The binder, an antibody Fv, covers a mostly helical surface of a DUF2299 domain-containing protein from Thermoprotei. Charged and hydrophobic side chains mingle along this surface, with a strand and some loops at its edges. All structures and binding outcomes here are computed predictions, not measurements.

Target sequence: MSKQPSREDIRRFLLDKISSLKKEIELYEFLLKILEQGLPGEESQAKQKDILEVRVDNKTIGLITKHTGGLNLKLTVDMPEKLFEPDSLSRRLKMLGDTIKLSVSSDEKGFIREVNVTGIASSIILDGALEILRQYVIDRYLLITSPKK

Starting antibody: VH: DVQLQESGPSLVKPSQTLSLTCSVTGDSITSNGLSWIRKFPGNRLEYMGYVLKSGFTQYNPSLKSRISITRDTSKNQYYLDLNSVTTEDTATYYCANHGGAYWGQGTLVTVSA VL: DIVLTQSPATLSVTPGNSVSLSCRASQSVELQLHWYQQKSHESPRLLIKYASRRESGIPSRFSGSGSGTDFTLSINSVETEDFGMYFCQQTMEIPYTFGGGTKLEIK

Predicted starting complex, target first:
Amino acid sequence: MSKQPSREDIRRFLLDKISSLKKEIELYEFLLKILEQGLPGEESQAKQKDILEVRVDNKTIGLITKHTGGLNLKLTVDMPEKLFEPDSLSRRLKMLGDTIKLSVSSDEKGFIREVNVTGIASSIILDGALEILRQYVIDRYLLITSPKK
Amino acid sequence: DVQLQESGPSLVKPSQTLSLTCSVTGDSITSNGLSWIRKFPGNRLEYMGYVLKSGFTQYNPSLKSRISITRDTSKNQYYLDLNSVTTEDTATYYCANHGGAYWGQGTLVTVSA
Amino acid sequence: DIVLTQSPATLSVTPGNSVSLSCRASQSVELQLHWYQQKSHESPRLLIKYASRRESGIPSRFSGSGSGTDFTLSINSVETEDFGMYFCQQTMEIPYTFGGGTKLEIK
Repeated sequence: MSKQPSREDIRRFLLDKISSLKKEIELYEFLLKILEQGLPGEESQAKQKDILEVRVDNKTIGLITKHTGGLNLKLTVDMPEKLFEPDSLSRRLKMLGDTIKLSVSSDEKGFIREVNVTGIASSIILDGALEILRQYVIDRYLLITSPKK
Repeated sequence: DVQLQESGPSLVKPSQTLSLTCSVTGDSITSNGLSWIRKFPGNRLEYMGYVLKSGFTQYNPSLKSRISITRDTSKNQYYLDLNSVTTEDTATYYCANHGGAYWGQGTLVTVSA
Repeated sequence: DIVLTQSPATLSVTPGNSVSLSCRASQSVELQLHWYQQKSHESPRLLIKYASRRESGIPSRFSGSGSGTDFTLSINSVETEDFGMYFCQQTMEIPYTFGGGTKLEIK
């Protein structure tokens, strides 16, 4: 029996490709919003300072947005939730304050899409939480993507 | 091409406060804040703590009762205060950007009666 | 505190030969292990971050490997400018800690 791709195999490949392109479109739309905010006026520049790009080498792996009392992380790479270990991150963040809460949303494949941090008591603590989150994302990405030899 | 430089007294008496300044040339190297590290005689390094530009700090717990790390963003300067020093605080003190890519030259501080 | 144990304490090598320096952590630091060089009368210089990522401007003869508790810094074809102290540092948890160092000296 020949191992030729079925209609179902082709369909699944195309759906996966479409899903990947949608993620890429979301990234470019977000970058375009940043560019537009930086071009039109002074208020736009203030909003740009609340957004941090998380990078490894030449690749953006996530975007962190600051807001009052919280942080939002949008991952731009596939990161399995169980290998991200959200409970470990939550424990690290709670060292900054007991009111800090972490929530994670994942897609149906088990990849993390968003991480929300709330309950941050002050702007000074917020910047500490931002550094912890940024570093944690980098550490998890490097651990998950490091080759096994 | 000096970008970080420590300054302050080279001799401090026991029980006094050790106060050092780190002067930074160029804002980009300390965008993630600044750290203080010291090297004891015998080549032992100790991480003392860091401060972010926002004022957020993390200290080595062994120093937490005696240490203060602060900054003045208008002067692009960072400060270390270490209270109640003893001869065991004799060390070369370094400032470094938080990521550790840029270090000052270090300043030797001797604690002696 | 996480203790980093470096070995050997002193390593004598003839320029042109290769060496490996060991750093062992008392508990897992995952990939949060960094390598510094310090020559006499100089400040520390970051060589390798996250176990294996060479800092910008560091020669390719320096490489790092390992994860968890066992880490290695390798120097291929040691040059005369490489002699000095080498320290590992962990940033997994506060307080960040350094190893005791390995002295690389001319044989």

Heavy-chain residues carry the prefix H:, light-chain residues carry L:, and target residues have no prefix. Numbering runs sequentially along each chain and follows no antibody scheme. Each design is made from, and compared with, the baseline, meaning the best design so far.

Is the design with phenylalanine in place of L:Arg53 worth pursuing for binding? No, it is predicted to bind worse. In the baseline, this CDR-L2 arginine forms a salt bridge with Asp57 and rests against Leu142. The mutant cannot be placed on the target with confidence. Phenylalanine could plausibly meet the leucine but has no charge to offer the aspartate, which may explain the loss. Arginine stays.

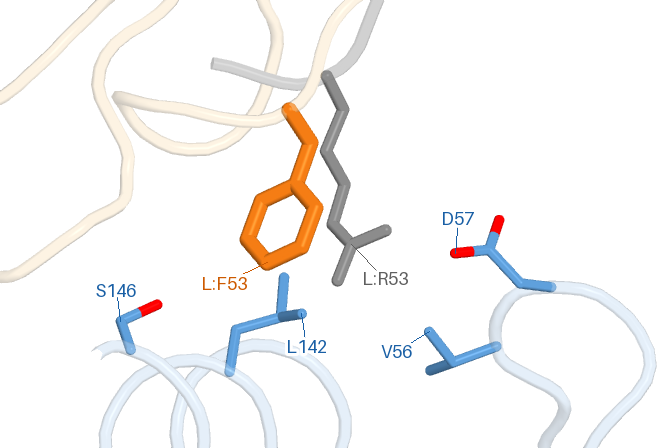
Phenylalanine in place of L:Arg53 near Asp57 and Leu142, with the old side chain gray, the new one orange and target residues blue. Each close-up shows one of several predicted models, with close polar atoms joined by dashes; the text counts only contacts that most of the models share.

What verdict would you give isoleucine in place of L:Leu31? Very favourable; predicted binding rises greatly. Both side chains reach from CDR-L1 to Leu142 and Leu143. Elsewhere, L:Tyr50 gains a hydrogen bond and close contact with Asp139, and H:Leu52 moves from Asp127 to Glu131. Isoleucine branches closer to the backbone, so it may fit this hydrophobic patch in a way that seats the whole antibody better. This design becomes the baseline.

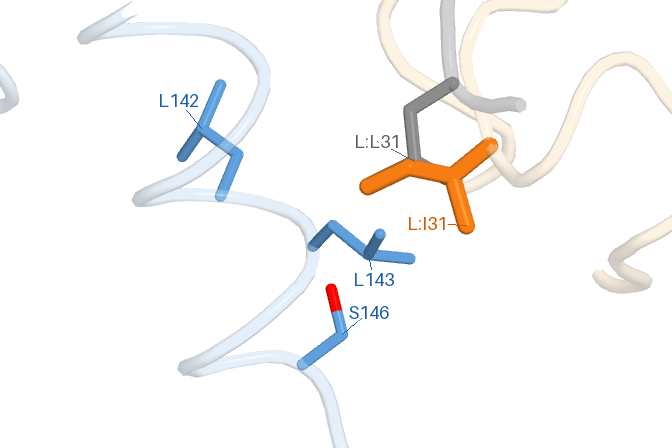
Isoleucine in place of L:Leu31, beside Leu142 and Leu143.

Is the design with asparagine in place of H:Leu52 and lysine in place of H:Ser54 predicted to bind more weakly than the baseline, or more strongly? Much more weakly, according to the prediction. In the baseline's CDR-H2, the leucine lies against Glu131 and the serine hydrogen-bonds to Asp127. The mutant has no reliable modelled position. Lysine might seem a natural partner for these acids, but its length or the loss of leucine's nonpolar bulk could spoil the fit. Neither mutation is kept.

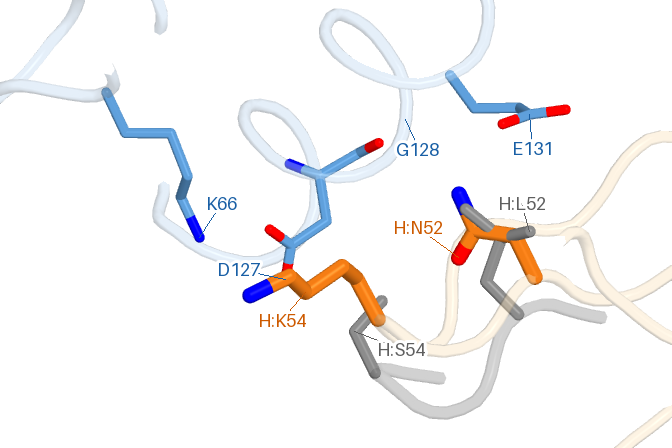
Asparagine in place of H:Leu52 and lysine in place of H:Ser54, laid onto the baseline's pose near Asp127 and Glu131.

With histidine in place of L:Ser52 and tryptophan in place of L:Tyr96, is the antibody expected to keep, gain or lose binding? It is expected to gain. The serine has no lasting contact with the target, whereas the larger histidine reaches Pro147, extending the edge of the interface. In CDR-L3, neither tyrosine nor tryptophan touches the target steadily. The histidine contact is a plausible contributor, but an indirect effect of tryptophan cannot be excluded. Both mutations join the baseline.

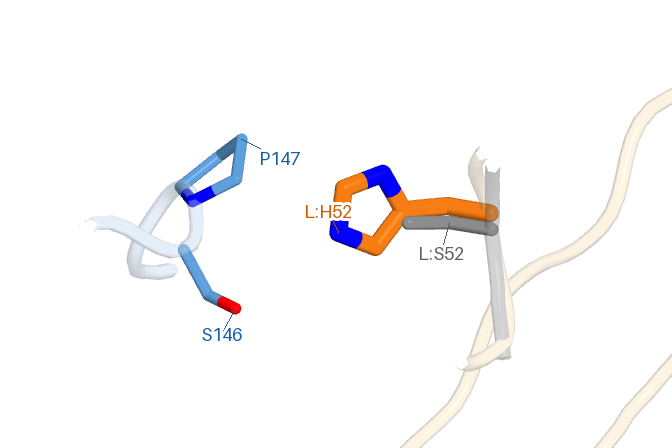
Histidine in place of L:Ser52, beside Ser146 and Pro147.

Does proline in place of L:Ile31, together with phenylalanine in place of L:Gln32, enhance predicted binding? No, it sharply reduces predicted binding. The baseline's isoleucine covers Leu142 and Leu143 while its glutamine hydrogen-bonds to Asp139. For the mutant, no dependable arrangement emerges. Proline constrains the loop's backbone and phenylalanine cannot supply that hydrogen bond, so either could be responsible. The baseline stands.

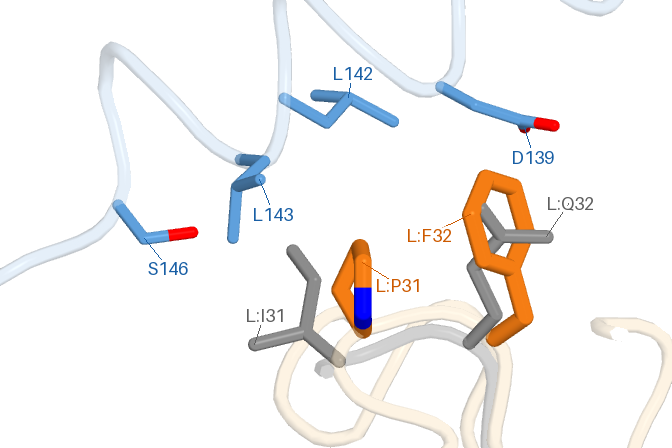
Proline in place of L:Ile31 and phenylalanine in place of L:Gln32, laid onto the baseline's pose near Asp139, Leu142 and Leu143.

Is the design with glutamine in place of H:Tyr50 and leucine in place of H:Phe56 worth pursuing? No, it is predicted to bind far worse. The tyrosine only grazes Glu131, and glutamine makes no steady contact. The phenylalanine spans Leu96, Ile124, Ile125 and Gly128, but leucine reaches only Ile124. New backbone hydrogen bonds join H:Lys53 and H:Ser54 to Glu131, while H:Leu52 loses touch with it. Poorer coverage of the hydrophobic patch is a likely cost, although the paired mutations prevent firm blame. Both are dropped.

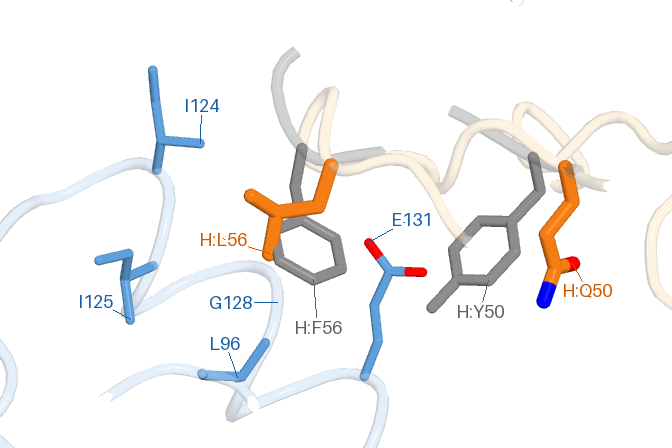
Glutamine in place of H:Tyr50 and leucine in place of H:Phe56, with Leu96, Ile124, Ile125 and Glu131.

What verdict would you give glycine in place of H:Asn32 with phenylalanine in place of L:Met92? Neutral; predicted binding is about flat. Glycine gives up the CDR-H1 asparagine's faint contacts with Glu131 and Arg134. In CDR-L3, methionine just brushes Arg92, while the phenylalanine mutant forms a backbone hydrogen bond to it. The two changes may each matter little, or they may cancel. The baseline is unchanged.

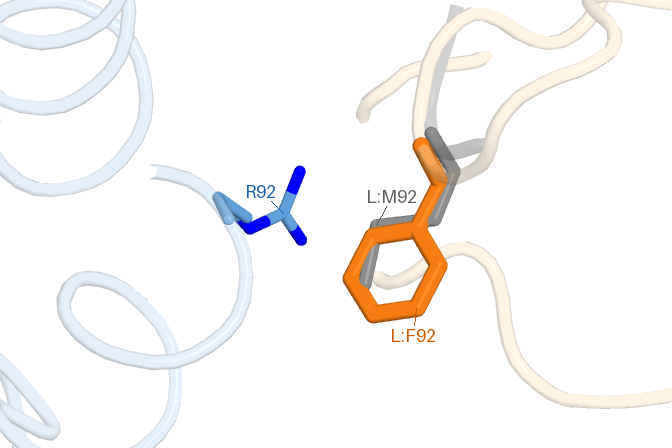
Phenylalanine in place of L:Met92, beside the target's Arg92.

Would glutamine in place of H:Leu52 make predicted binding weaker or stronger? Far weaker, as modelled. In this baseline, leucine sits against Asp127 and Glu131, whereas glutamine only skims those residues and Gly128. The antibody shifts on the target, and H:Phe56 loses Ile125. Despite its acidic surroundings, this position seems to need a snug nonpolar side chain, which also fits the earlier result with asparagine. Leucine stays.

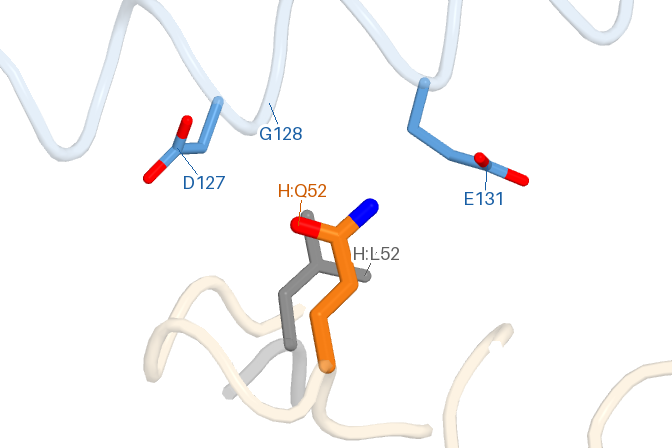
Glutamine in place of H:Leu52, near Asp127, Gly128 and Glu131.

With leucine in place of L:Ile31 and serine in place of L:Gln32, is binding expected to hold, rise or fall? It is expected to fall steeply. The restored leucine meets Leu143 but misses Leu142. Serine keeps the hydrogen bond to Asp139 without glutamine's broader contact. Elsewhere, H:Phe56 loses Ile125, L:Tyr50 loosens against Asp139, and L:His52 leaves Pro147. The earlier advantage of isoleucine suggests that undoing it contributes, leaving serine's share unknown. Neither mutation is retained.

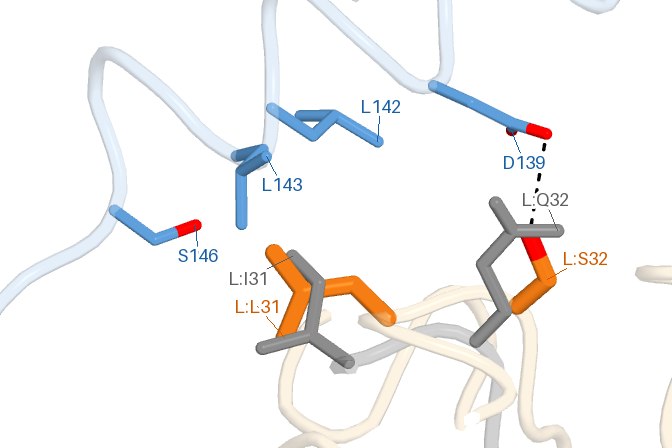
Leucine in place of L:Ile31 and serine in place of L:Gln32, facing Asp139, Leu142 and Leu143.

Does tyrosine in place of H:Phe56 enhance computed binding? No, predicted binding is reduced. Tyrosine preserves the contacts with Leu96, Ile124 and Gly128 but loses Ile125. Its added hydroxyl gains no hydrogen bond to the target and may prevent the ring from settling fully into the hydrophobic patch. Phenylalanine remains.

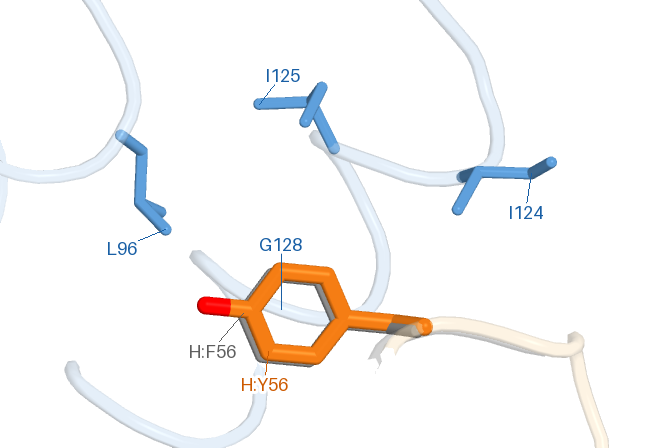
Tyrosine in place of H:Phe56, among Leu96, Ile124, Ile125 and Gly128.

Is the design with phenylalanine in place of L:Ile31 worth pursuing? No, its predicted binding is much worse. Isoleucine nestles against Leu142 and Leu143, but with phenylalanine the complex cannot be modelled confidently. The ring may be too bulky for the space. Taken with the leucine and proline designs, this suggests that shape matters here as well as hydrophobicity. Isoleucine stays.

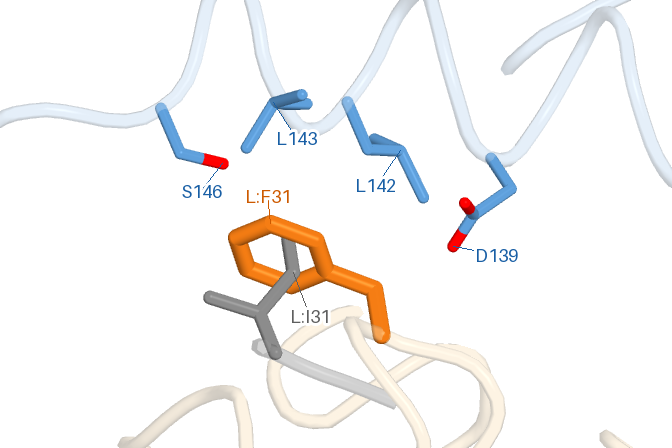
Phenylalanine in place of L:Ile31, near Asp139, Leu142 and Leu143.

What verdict would you give methionine in place of L:Tyr50? Strongly unfavourable; predicted binding drops a long way. This CDR-L2 tyrosine lies against Asp139 and Leu142 and hydrogen-bonds to Gln135 and Asp139. Methionine keeps the close contacts but loses the hydrogen bonds, and H:Phe56 again loses Ile125. The tyrosine's hydroxyl probably helps anchor the antibody on this partly polar stretch of helix. The mutation is discarded.

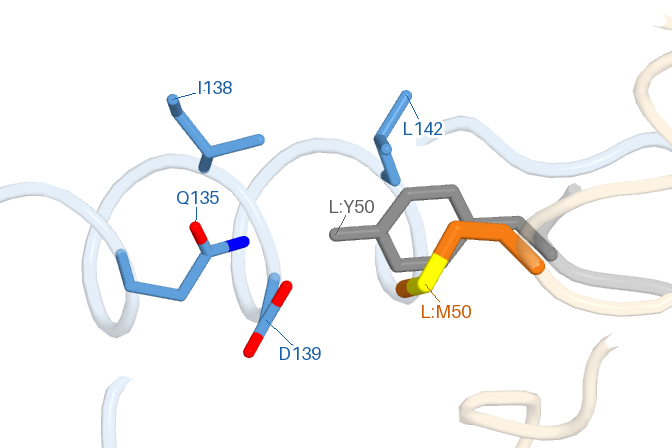
Methionine in place of L:Tyr50, near Gln135, Asp139 and Leu142.

Would lysine in place of H:His98 make predicted binding weaker or stronger? Stronger, according to the prediction. The CDR-H3 histidine rests against Glu131, and lysine keeps that contact while adding a salt bridge. H:Asn32 also comes to lie against Arg134. Lysine brings its positive charge close to that same arginine, but the attraction to Glu131 appears to outweigh the repulsion. This design becomes the baseline.

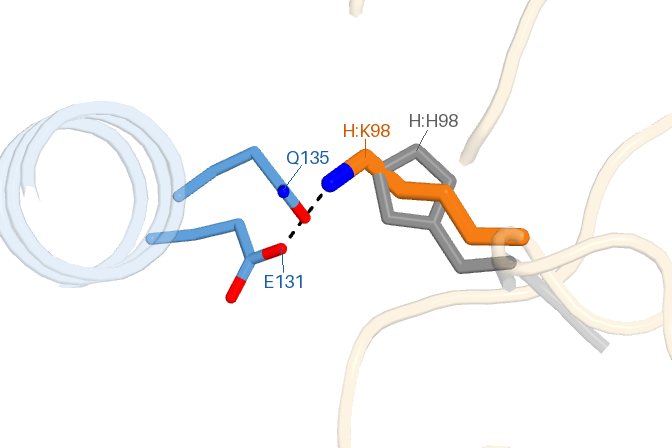
Lysine in place of H:His98, beside Glu131 and Gln135.

With glutamine in place of L:Glu30 and asparagine in place of L:Arg53, is the antibody expected to keep, gain or lose binding? It is expected to lose a great deal. The CDR-L1 glutamate forms a salt bridge with Arg140, touches Leu143 and sits near the like-charged Glu85. Glutamine removes that repulsion and keeps Leu143, but offers Arg140 only a hydrogen bond. Asparagine loses the arginine's salt bridge to Asp57 and scarcely reaches Leu142. Giving up these charge pairs probably explains the decline, though their shares cannot be separated. Both charged residues stay.

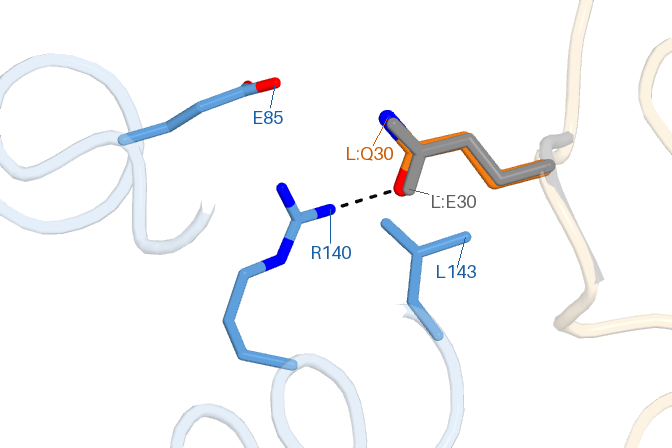
Glutamine in place of L:Glu30, near Glu85, Arg140 and Leu143.

Does threonine in place of H:Gln58, together with phenylalanine in place of L:His52, enhance modelled binding? No, it greatly reduces predicted binding. The CDR-H2 glutamine has no steady contact, and threonine just brushes Met95. Phenylalanine meets Ser146 and Pro147, as histidine does in this baseline. These local contacts do not explain the loss. Elsewhere, H:Leu52 gains Gly128 and H:Lys53 makes a backbone hydrogen bond to Glu131, while H:Asn32 draws back from Arg134, H:Phe56 from Gly128 and H:Lys98 from Glu131. The heavy chain may be seated less well, but neither mutation can be singled out, and neither is kept.

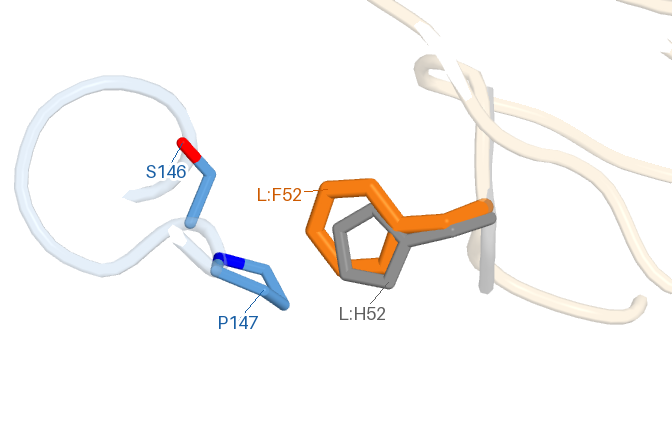
Phenylalanine in place of L:His52, beside Ser146 and Pro147.

The best design overall carries isoleucine in place of L:Leu31, histidine in place of L:Ser52, tryptophan in place of L:Tyr96 and lysine in place of H:His98. Its interface is modelled with confidence, and it is predicted to bind far better than the starting antibody.

Final antibody: VH: DVQLQESGPSLVKPSQTLSLTCSVTGDSITSNGLSWIRKFPGNRLEYMGYVLKSGFTQYNPSLKSRISITRDTSKNQYYLDLNSVTTEDTATYYCANKGGAYWGQGTLVTVSA VL: DIVLTQSPATLSVTPGNSVSLSCRASQSVEIQLHWYQQKSHESPRLLIKYAHRRESGIPSRFSGSGSGTDFTLSINSVETEDFGMYFCQQTMEIPWTFGGGTKLEIK

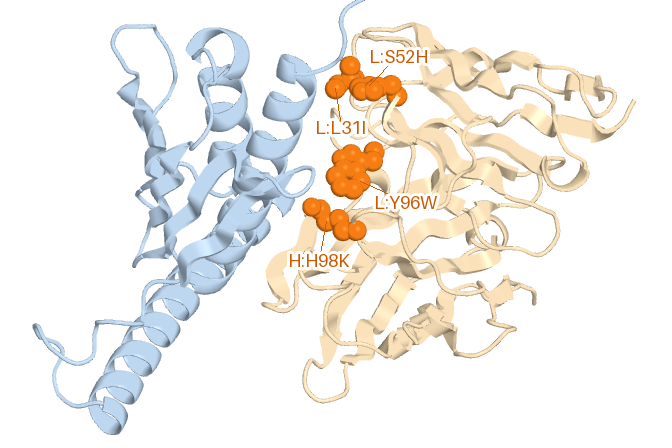
The final complex, with the target pale blue, the binder pale orange and side chains that differ from the start as orange spheres.

What does this target want from a binder? The predictions favour closely fitted nonpolar side chains: L:Ile31 against Leu142 and Leu143, H:Phe56 over Leu96, Ile124, Ile125 and Gly128, and H:Leu52 beside Glu131. They also favour the hydrogen bonds of L:Tyr50 to Gln135 and Asp139, and complementary charges, with H:Lys98 facing Glu131 and L:Arg53 facing Asp57. Support for L:Glu30 at Arg140, L:Gln32 at Asp139, H:Ser54 at Asp127, L:His52 at Pro147 and L:Trp96 is less direct, because these positions change only in pairs. The predictions argue against leucine or an aromatic ring in place of L:Ile31, a polar amide in place of H:Leu52, an added hydroxyl on H:Phe56, and mutations that give up the salt bridges or the hydrogen bonds of L:Tyr50.